Biochemist: The target is a Holliday junction resolvase from Eubacteriales, and the site is a helix and adjoining loop where charged side chains mingle with nonpolar ones. How does a nanobody grip such a surface when water competes for every polar group?

The target sequence is: MSINSKQKGKAGELELAKELAKYGYETRRSVQYNGKTEDSEADLVGLPGIHIECKRVEKLNIDDALEQADRDNKGKRDLPFYERVLPVVFHRKNRKKWKVTMYMEDFIELYREWSNGRG

The starting nanobody is: QVQLQESGGGLVQAGDSLRLSCTTSGSTFTVFAMGWFRQAPGEEREFGASIADDGRTNYADSVKGRFTISRDNAKNTVYLQMNSLKAEDTAVYYCAAFVDDLDSDDGWNYYWGQGTQVTVSS

Predicted complex (target, then binder):
Amino acid sequence: MSINSKQKGKAGELELAKELAKYGYETRRSVQYNGKTEDSEADLVGLPGIHIECKRVEKLNIDDALEQADRDNKGKRDLPFYERVLPVVFHRKNRKKWKVTMYMEDFIELYREWSNGRG
Amino acid sequence: QVQLQESGGGLVQAGDSLRLSCTTSGSTFTVFAMGWFRQAPGEEREFGASIADDGRTNYADSVKGRFTISRDNAKNTVYLQMNSLKAEDTAVYYCAAFVDDLDSDDGWNYYWGQGTQVTVSS
């Protein structure tokens, strides 16, 4: 019997947390945060400005997943620029790389900021 | 519990090099990633560099090409080699580790060192 299985939590969220840690982001499942977290509906918290929806599945309806992420984000996508939180689906099949899916207009806003910084 | 100890900070001149070390110790654990963050006075802590258990490294743009992160698994130590230092590199440098912590309710946790001061004067 392995005690490790109950200590590891949801396997897909742990996989994603490991990948984000390689980029220097400390993330935790929303149930690990104290009661002051602003994003209790996200699967992970700790990526600033992003509402994380994590899908570790072989078959994914991307429209349904993104609409769920947007609903759980509770309108923060429409806040003023410096308060905005974007709904993003992080998803992976077995033996495939992690991918993200987000609304195109949100991606273009990030791209605009990134391209302006390249100056 | 996992404990992190930084060393190697100090006062140097612009253009100098400095090597920081971070040694891990404590309970049984698996380290998935380690990294260095820094915090200048009045600013938020920012990412500097990281190294994953598969050897992949990542760097913030502000230090890329000047800083090199590496590890010595035999010594449970991660290093940050900082070359061509600038006044804007002045900060407290914190070591961090992402670990599989069997004592954690969720099976993973993040640990931070107490920090080491790096001051670069011209």

Structural biologist: All the structures and binding effects here are computed, and none is measured. Numbering runs sequentially along each chain, without an antibody scheme.

Biochemist: True or false: A33E, in CDR1, would favor binding.

Structural biologist: False; it is predicted to disfavor binding. Ala33 rests against target Ala21, whereas the glutamate variant has no reliable pose. A charge probably suits that nonpolar spot poorly.

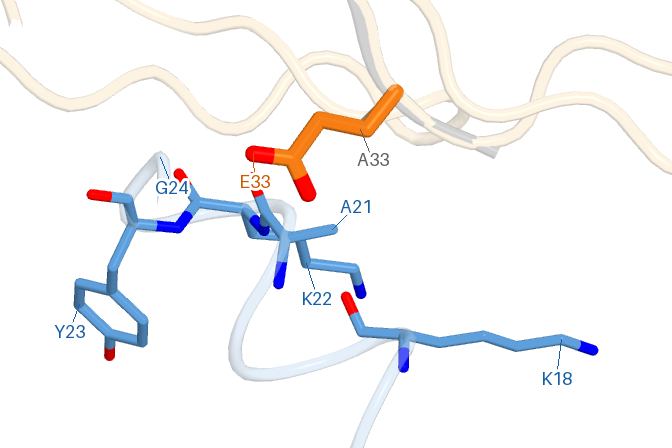
A33E overlaid on the earlier pose near target Ala21 and Lys22, with the old side chain gray, the new orange and target residues blue. Here and below, any dashes link polar atoms that lie close in one sampled model; the description keeps to bonds found in a majority of the models.

Biochemist: Is the interaction likely to be reinforced by N58Y, in CDR2?

Structural biologist: Yes, likely reinforced, and it carries forward. Asn58 hydrogen-bonds to the backbone of target Lys22 and touches Tyr23. Tyrosine gives up the bond but lies against both, perhaps burying more surface. Binder Asp105 and Asp106 also gain contacts.

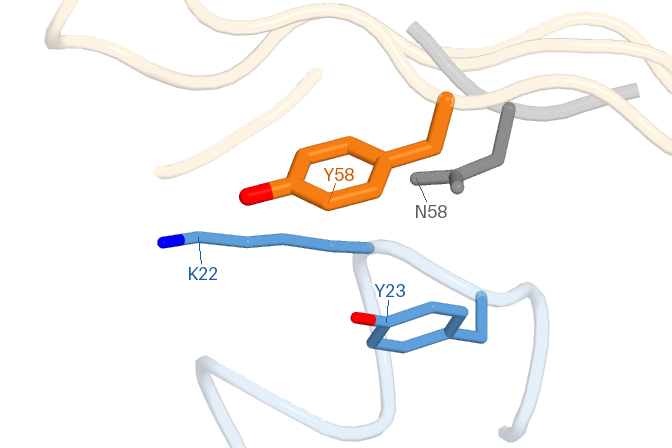
N58Y beside target Lys22 and Tyr23.

Biochemist: Is the CDR1 variant F32L worse at binding than the best design so far?

Structural biologist: Yes, predicted worse. Both side chains meet target Lys18, but a ring may cover its hydrocarbon stem better. Binder Asp53 gains a salt bridge to that lysine, while Asp105 loses its contacts.

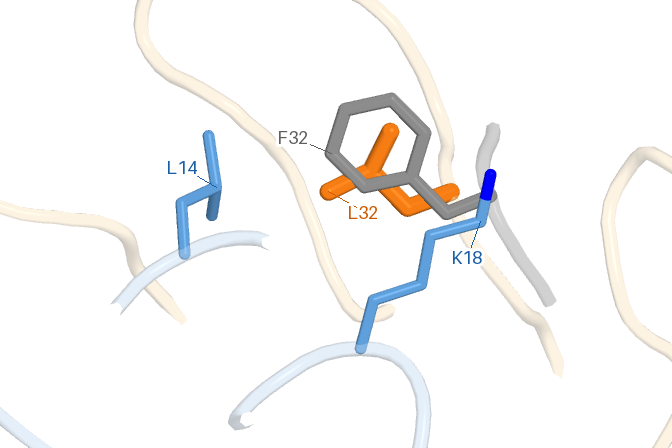
F32L beside target Leu14 and Lys18.

Biochemist: True or false: D106G, in CDR3, would favor binding.

Structural biologist: False; modelled binding weakens. Asp106 forms salt bridges with target Arg28 and Arg29, while glycine merely grazes target Gln32. Losing that charge pairing is the likely cost.

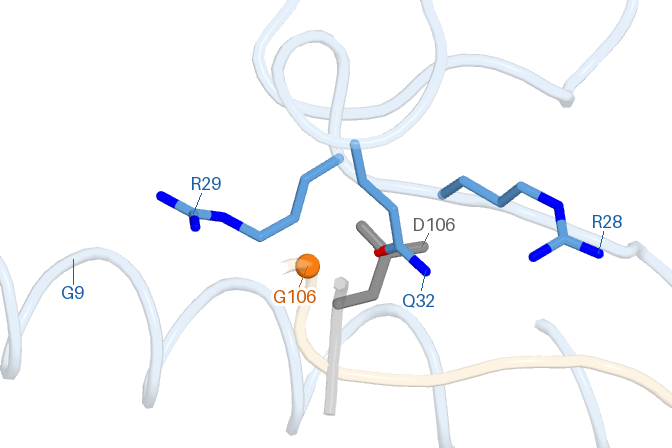
D106G beside target Arg28, Arg29 and Gln32.

Biochemist: Is A52D, in CDR2, likely to reinforce the interaction?

Structural biologist: No, likely undermined severely. Ala52 sits against target Lys22, and with aspartate no dependable pose emerges. Despite the opposite charge nearby, there may be room for little beyond a methyl group.

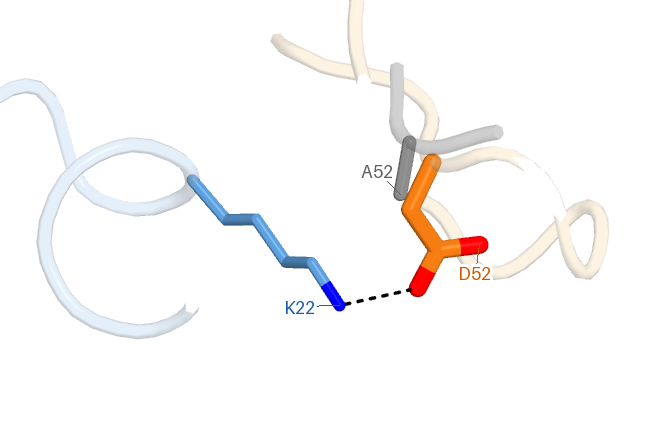
A52D beside target Lys22.

Biochemist: Does S50Y, also in CDR2, make a worse binder?

Structural biologist: Yes, far worse in the prediction. Ser50 hydrogen-bonds to the backbone of target Lys22. The variant cannot be placed confidently, suggesting that tyrosine is too bulky for so close an approach.

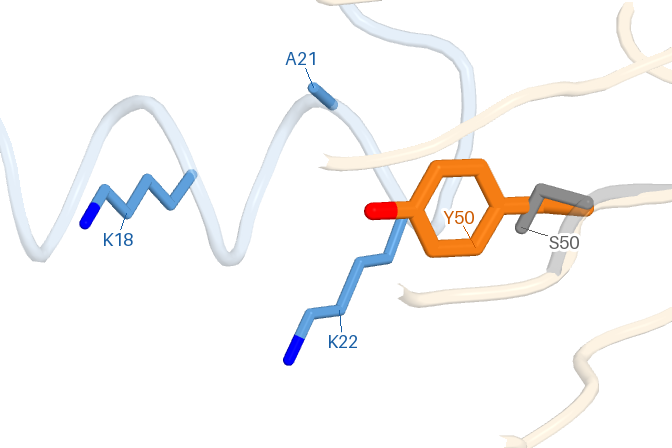
S50Y overlaid on the earlier pose near target Lys18, Ala21 and Lys22.

Biochemist: True or false: Y58H+D106E would favor binding.

Structural biologist: False; predicted binding falls sharply. Tyr58 covers target Lys22 and Tyr23, and Asp106 pairs with the target's arginines. Their replacements leave the pose uncertain, and neither can be blamed alone.

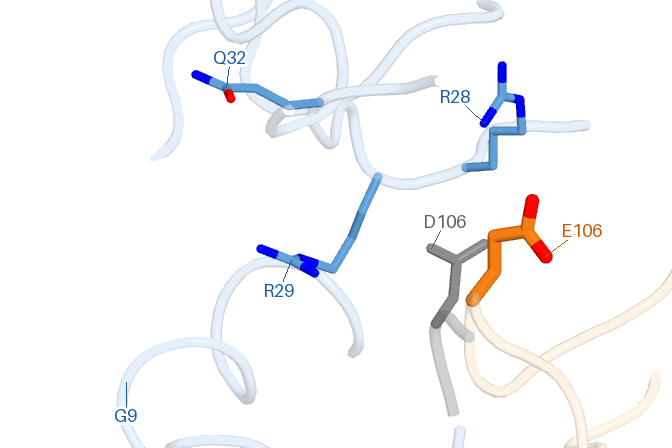
D106E beside target Arg28, Arg29 and Gln32.

Biochemist: Is the interaction likely to be strengthened by R56S, in CDR2?

Structural biologist: Yes, likely strengthened, so it joins N58Y. Arg56 holds a positive charge near target Lys22, whereas serine only brushes that lysine. Relief of repulsion plausibly outweighs the contacts that binder Asp105 loses.

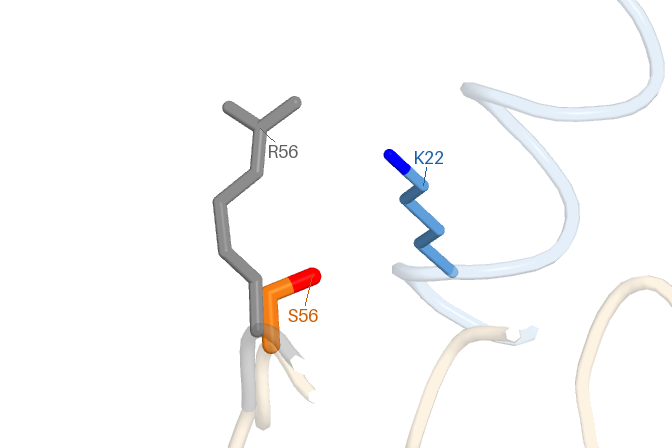
R56S beside target Lys22.

Biochemist: Is the F32I variant worse than this new best design?

Structural biologist: Yes, it is expected to bind less well. Isoleucine keeps phenylalanine's contact with target Lys18, and binder Asp53 gains its salt bridge, but binder Trp112 loses a hydrogen bond to target Glu26. As with leucine, a branched chain seems a poor substitute for a ring.

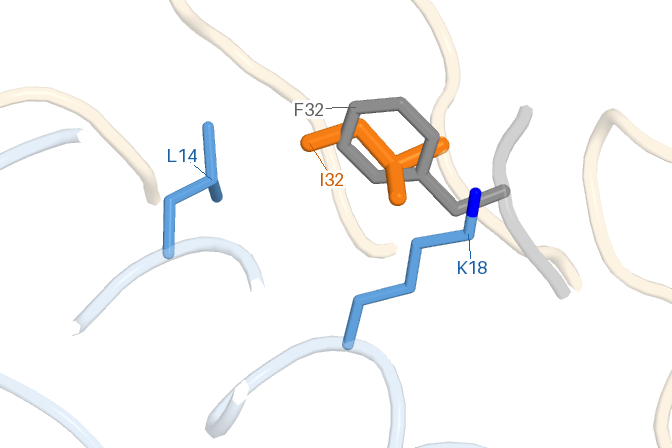
F32I beside target Leu14 and Lys18.

Biochemist: True or false: S50I would favor binding.

Structural biologist: False; computed binding is much weaker, with no trustworthy pose. Isoleucine cannot make serine's hydrogen bond to the target's Lys22 backbone and, like tyrosine, probably crowds it.

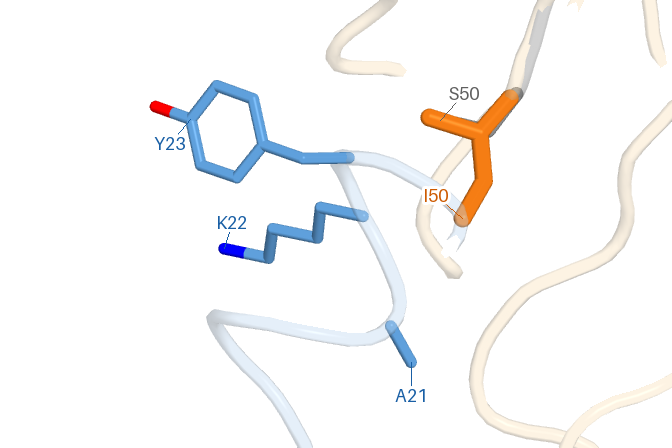
S50I overlaid on the earlier pose near target Ala21, Lys22 and Tyr23.

Biochemist: Is F98N, in CDR3, likely to reinforce the interaction?

Structural biologist: No, likely undermined badly. Phe98 lies across Ala17, Lys18 and Ala21 of the target helix. Small, polar asparagine presumably cannot cover that patch, and the variant finds no convincing placement.

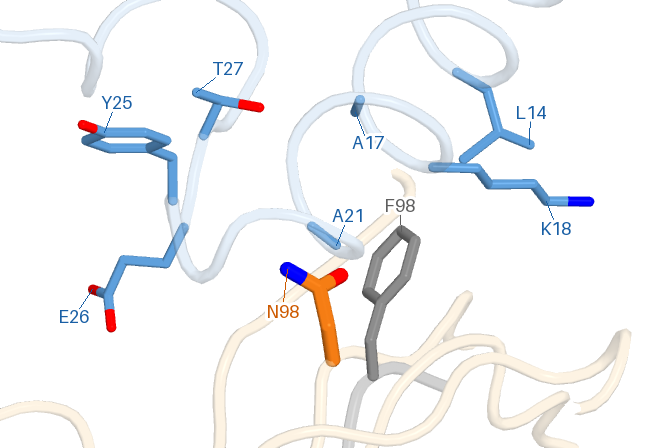
F98N beside target Ala17, Lys18 and Ala21.

Biochemist: Is A52E+D105Q+W108Q, spanning CDR2 and CDR3, worse at binding?

Structural biologist: Yes, predicted far worse, with an unresolved pose. Trp108 nestles among target Glu13, Leu14, Ala17, Arg28, Arg29 and Leu44 and hydrogen-bonds to the Thr27 backbone, while binder Asp105 hardly reaches target Arg29. Losing the indole could be costly, but so could crowding target Lys22 with Glu52.

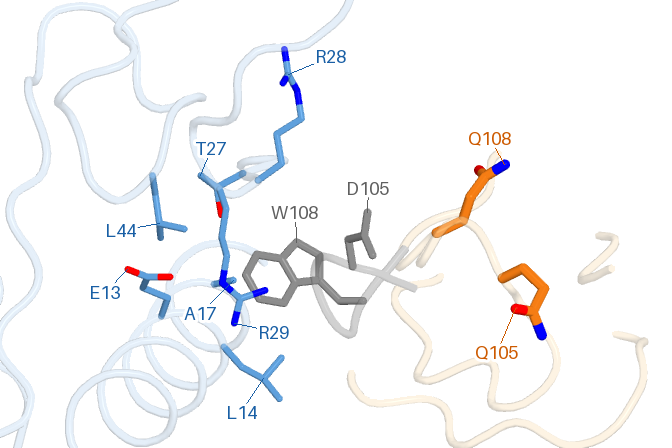
W108Q and D105Q overlaid on the earlier pose near target Leu14, Thr27 and Arg29.

Biochemist: True or false: A52N would favor binding.

Structural biologist: False; it is predicted to disfavor binding strongly. Alanine's fit against target Lys22 gives way to an uncertain pose. Asparagine is neutral, so size or polarity explains this position better than charge does.

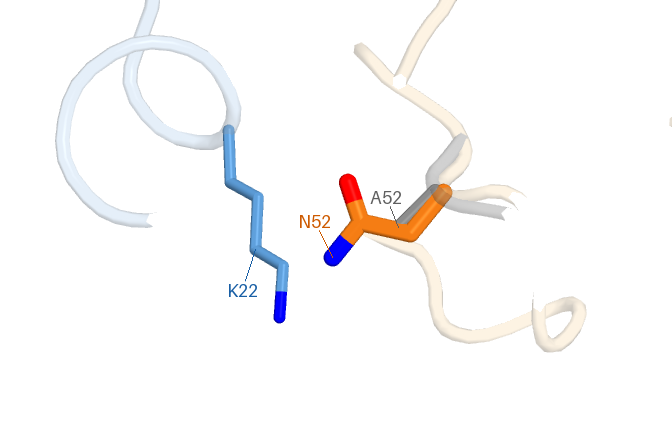
A52N overlaid on the earlier pose near target Lys22.

Biochemist: Is the interaction likely to be reinforced by Y110W, in CDR3?

Structural biologist: No, likely undermined. Tyr110 touches target Glu26 and Thr27, hydrogen-bonding to the latter's backbone. Tryptophan meets target Ala21 and Glu26 without that bond, and binder Asp106 loses a backbone hydrogen bond to target Arg29. The larger ring may disturb CDR3.

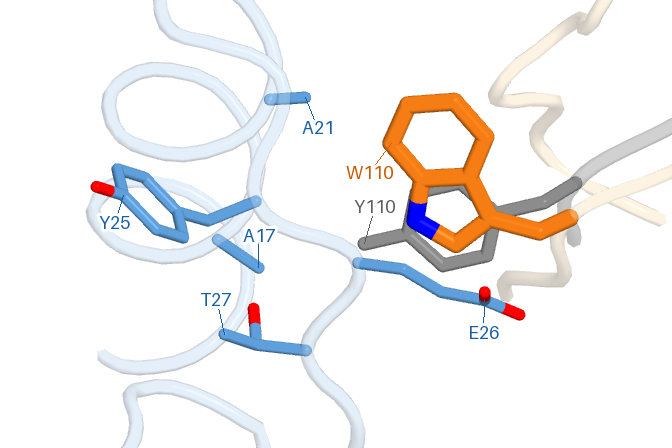
Y110W beside target Ala21, Glu26 and Thr27.

Biochemist: Is A33V+D105P+Y110F worse than the best design so far?

Structural biologist: No, it is predicted to bind better, and all three carry forward. Ala33 has no steady contact by now, whereas valine reaches target Ala21 and Lys22. Phe110 gives up the bond to target Thr27 and lies against Ala21 and Glu26. Pro105 makes no lasting contact, and binder Asp53 gains a salt bridge to target Lys18. Better nonpolar coverage may help, but no single mutation can take the credit.

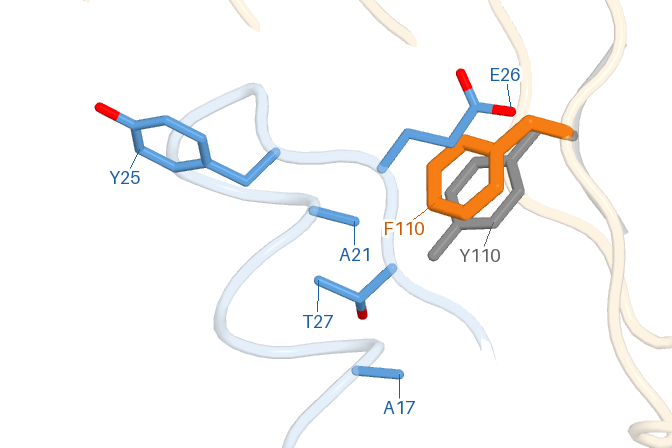
Y110F beside target Ala21, Glu26 and Thr27.

Biochemist: True or false: V33T would favor binding.

Structural biologist: False; predicted binding is about the same, and valine stays. Threonine only skims target Ala21, where valine contacts both Ala21 and Lys22. The contacts don't explain the tie, though the similar shapes might.

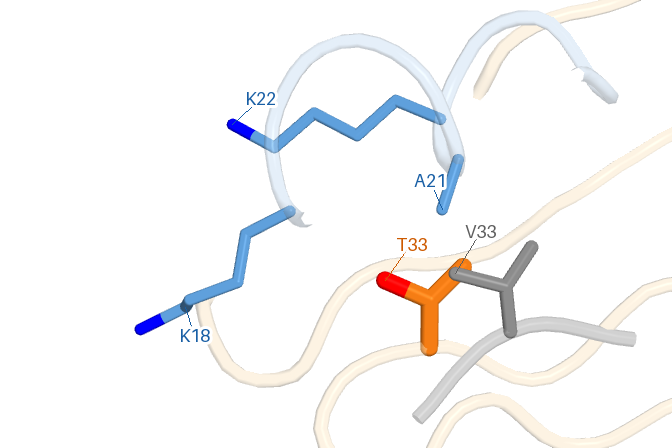
V33T beside target Lys18, Ala21 and Lys22.

Biochemist: Is S50Y+F98W+W108Y likely to reinforce the interaction?

Structural biologist: No, likely weakened greatly, with no credible pose. Ser50 and Trp108 bond to the target backbone, and Phe98 covers its helix. S50Y alone is very damaging in an earlier design, so this says little about the two aromatic swaps.

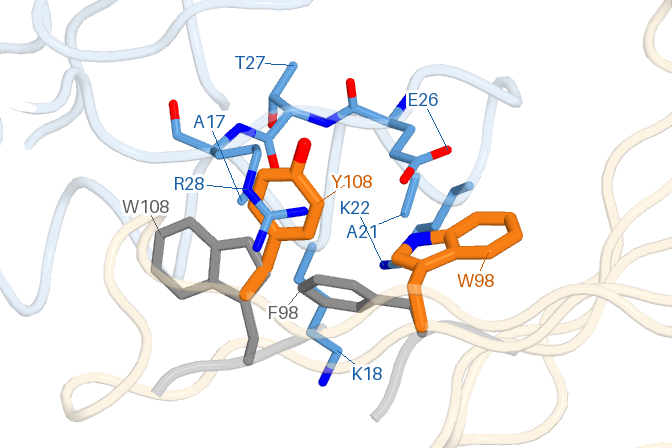
W108Y and F98W overlaid on the earlier pose near target Ala17, Ala21 and Thr27.

Biochemist: Is F32Y+D100Q, in CDR1 and CDR3, worse at binding?

Structural biologist: No, the prediction is better, and both are kept. Tyr32 retains the ring contact with target Lys18 and adds Leu14, while binder Ser50 now also rests against target Lys22. Neither Asp100 nor Gln100 steadily touches the target. That makes tyrosine the tempting explanation, but removing a charge could matter too.

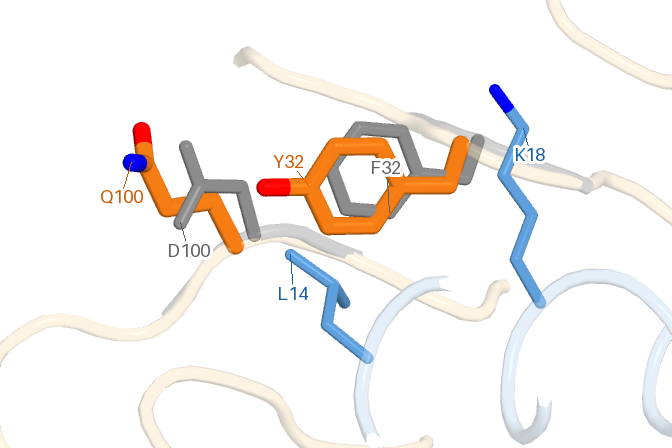
F32Y+D100Q with target Leu14 and Lys18.

Biochemist: Which design is best overall?

Structural biologist: The one carrying F32Y+A33V+R56S+N58Y+D100Q+D105P+Y110F. It is predicted to bind far better than the start, with moderate confidence in the modelled interface.

Its sequence is: QVQLQESGGGLVQAGDSLRLSCTTSGSTFTVYVMGWFRQAPGEEREFGASIADDGSTYYADSVKGRFTISRDNAKNTVYLQMNSLKAEDTAVYYCAAFVQDLDSPDGWNFYWGQGTQVTVSS

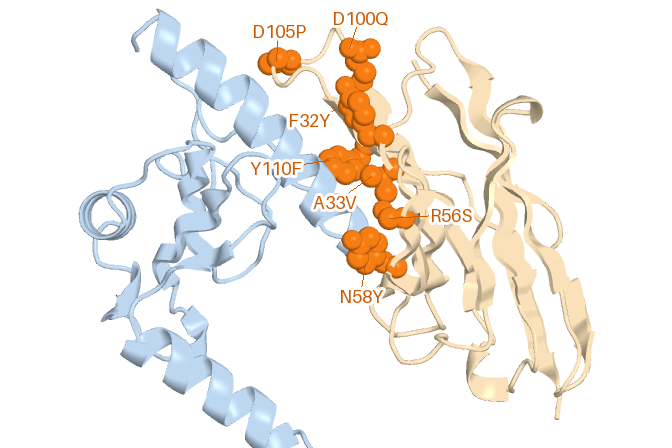
The final complex, with the target pale blue, the binder pale orange and side chains that differ from the start as orange spheres.

Biochemist: So what does this target want from a binder?

Structural biologist: The predictions favor aromatic cover for the target helix, from binder Phe98 and a ring at position 32, plus binder Tyr58 against target Tyr23. Binder Trp108 spans helix and loop and looks central, although no variant changes it alone. Along the loop, they favor binder Asp106 by the target's arginines, and phenylalanine or tyrosine over tryptophan at binder position 110.

Around target Ala21 and Lys22, they favor small, neutral binder residues: Ser50 for its bond to the backbone, Ala52 for its close fit, and valine or threonine at 33. They disfavor enlarging 50 or 52, glutamate at 33 and arginine at 56. Pairing opposite charges appears to help only where the side chain has room to fit.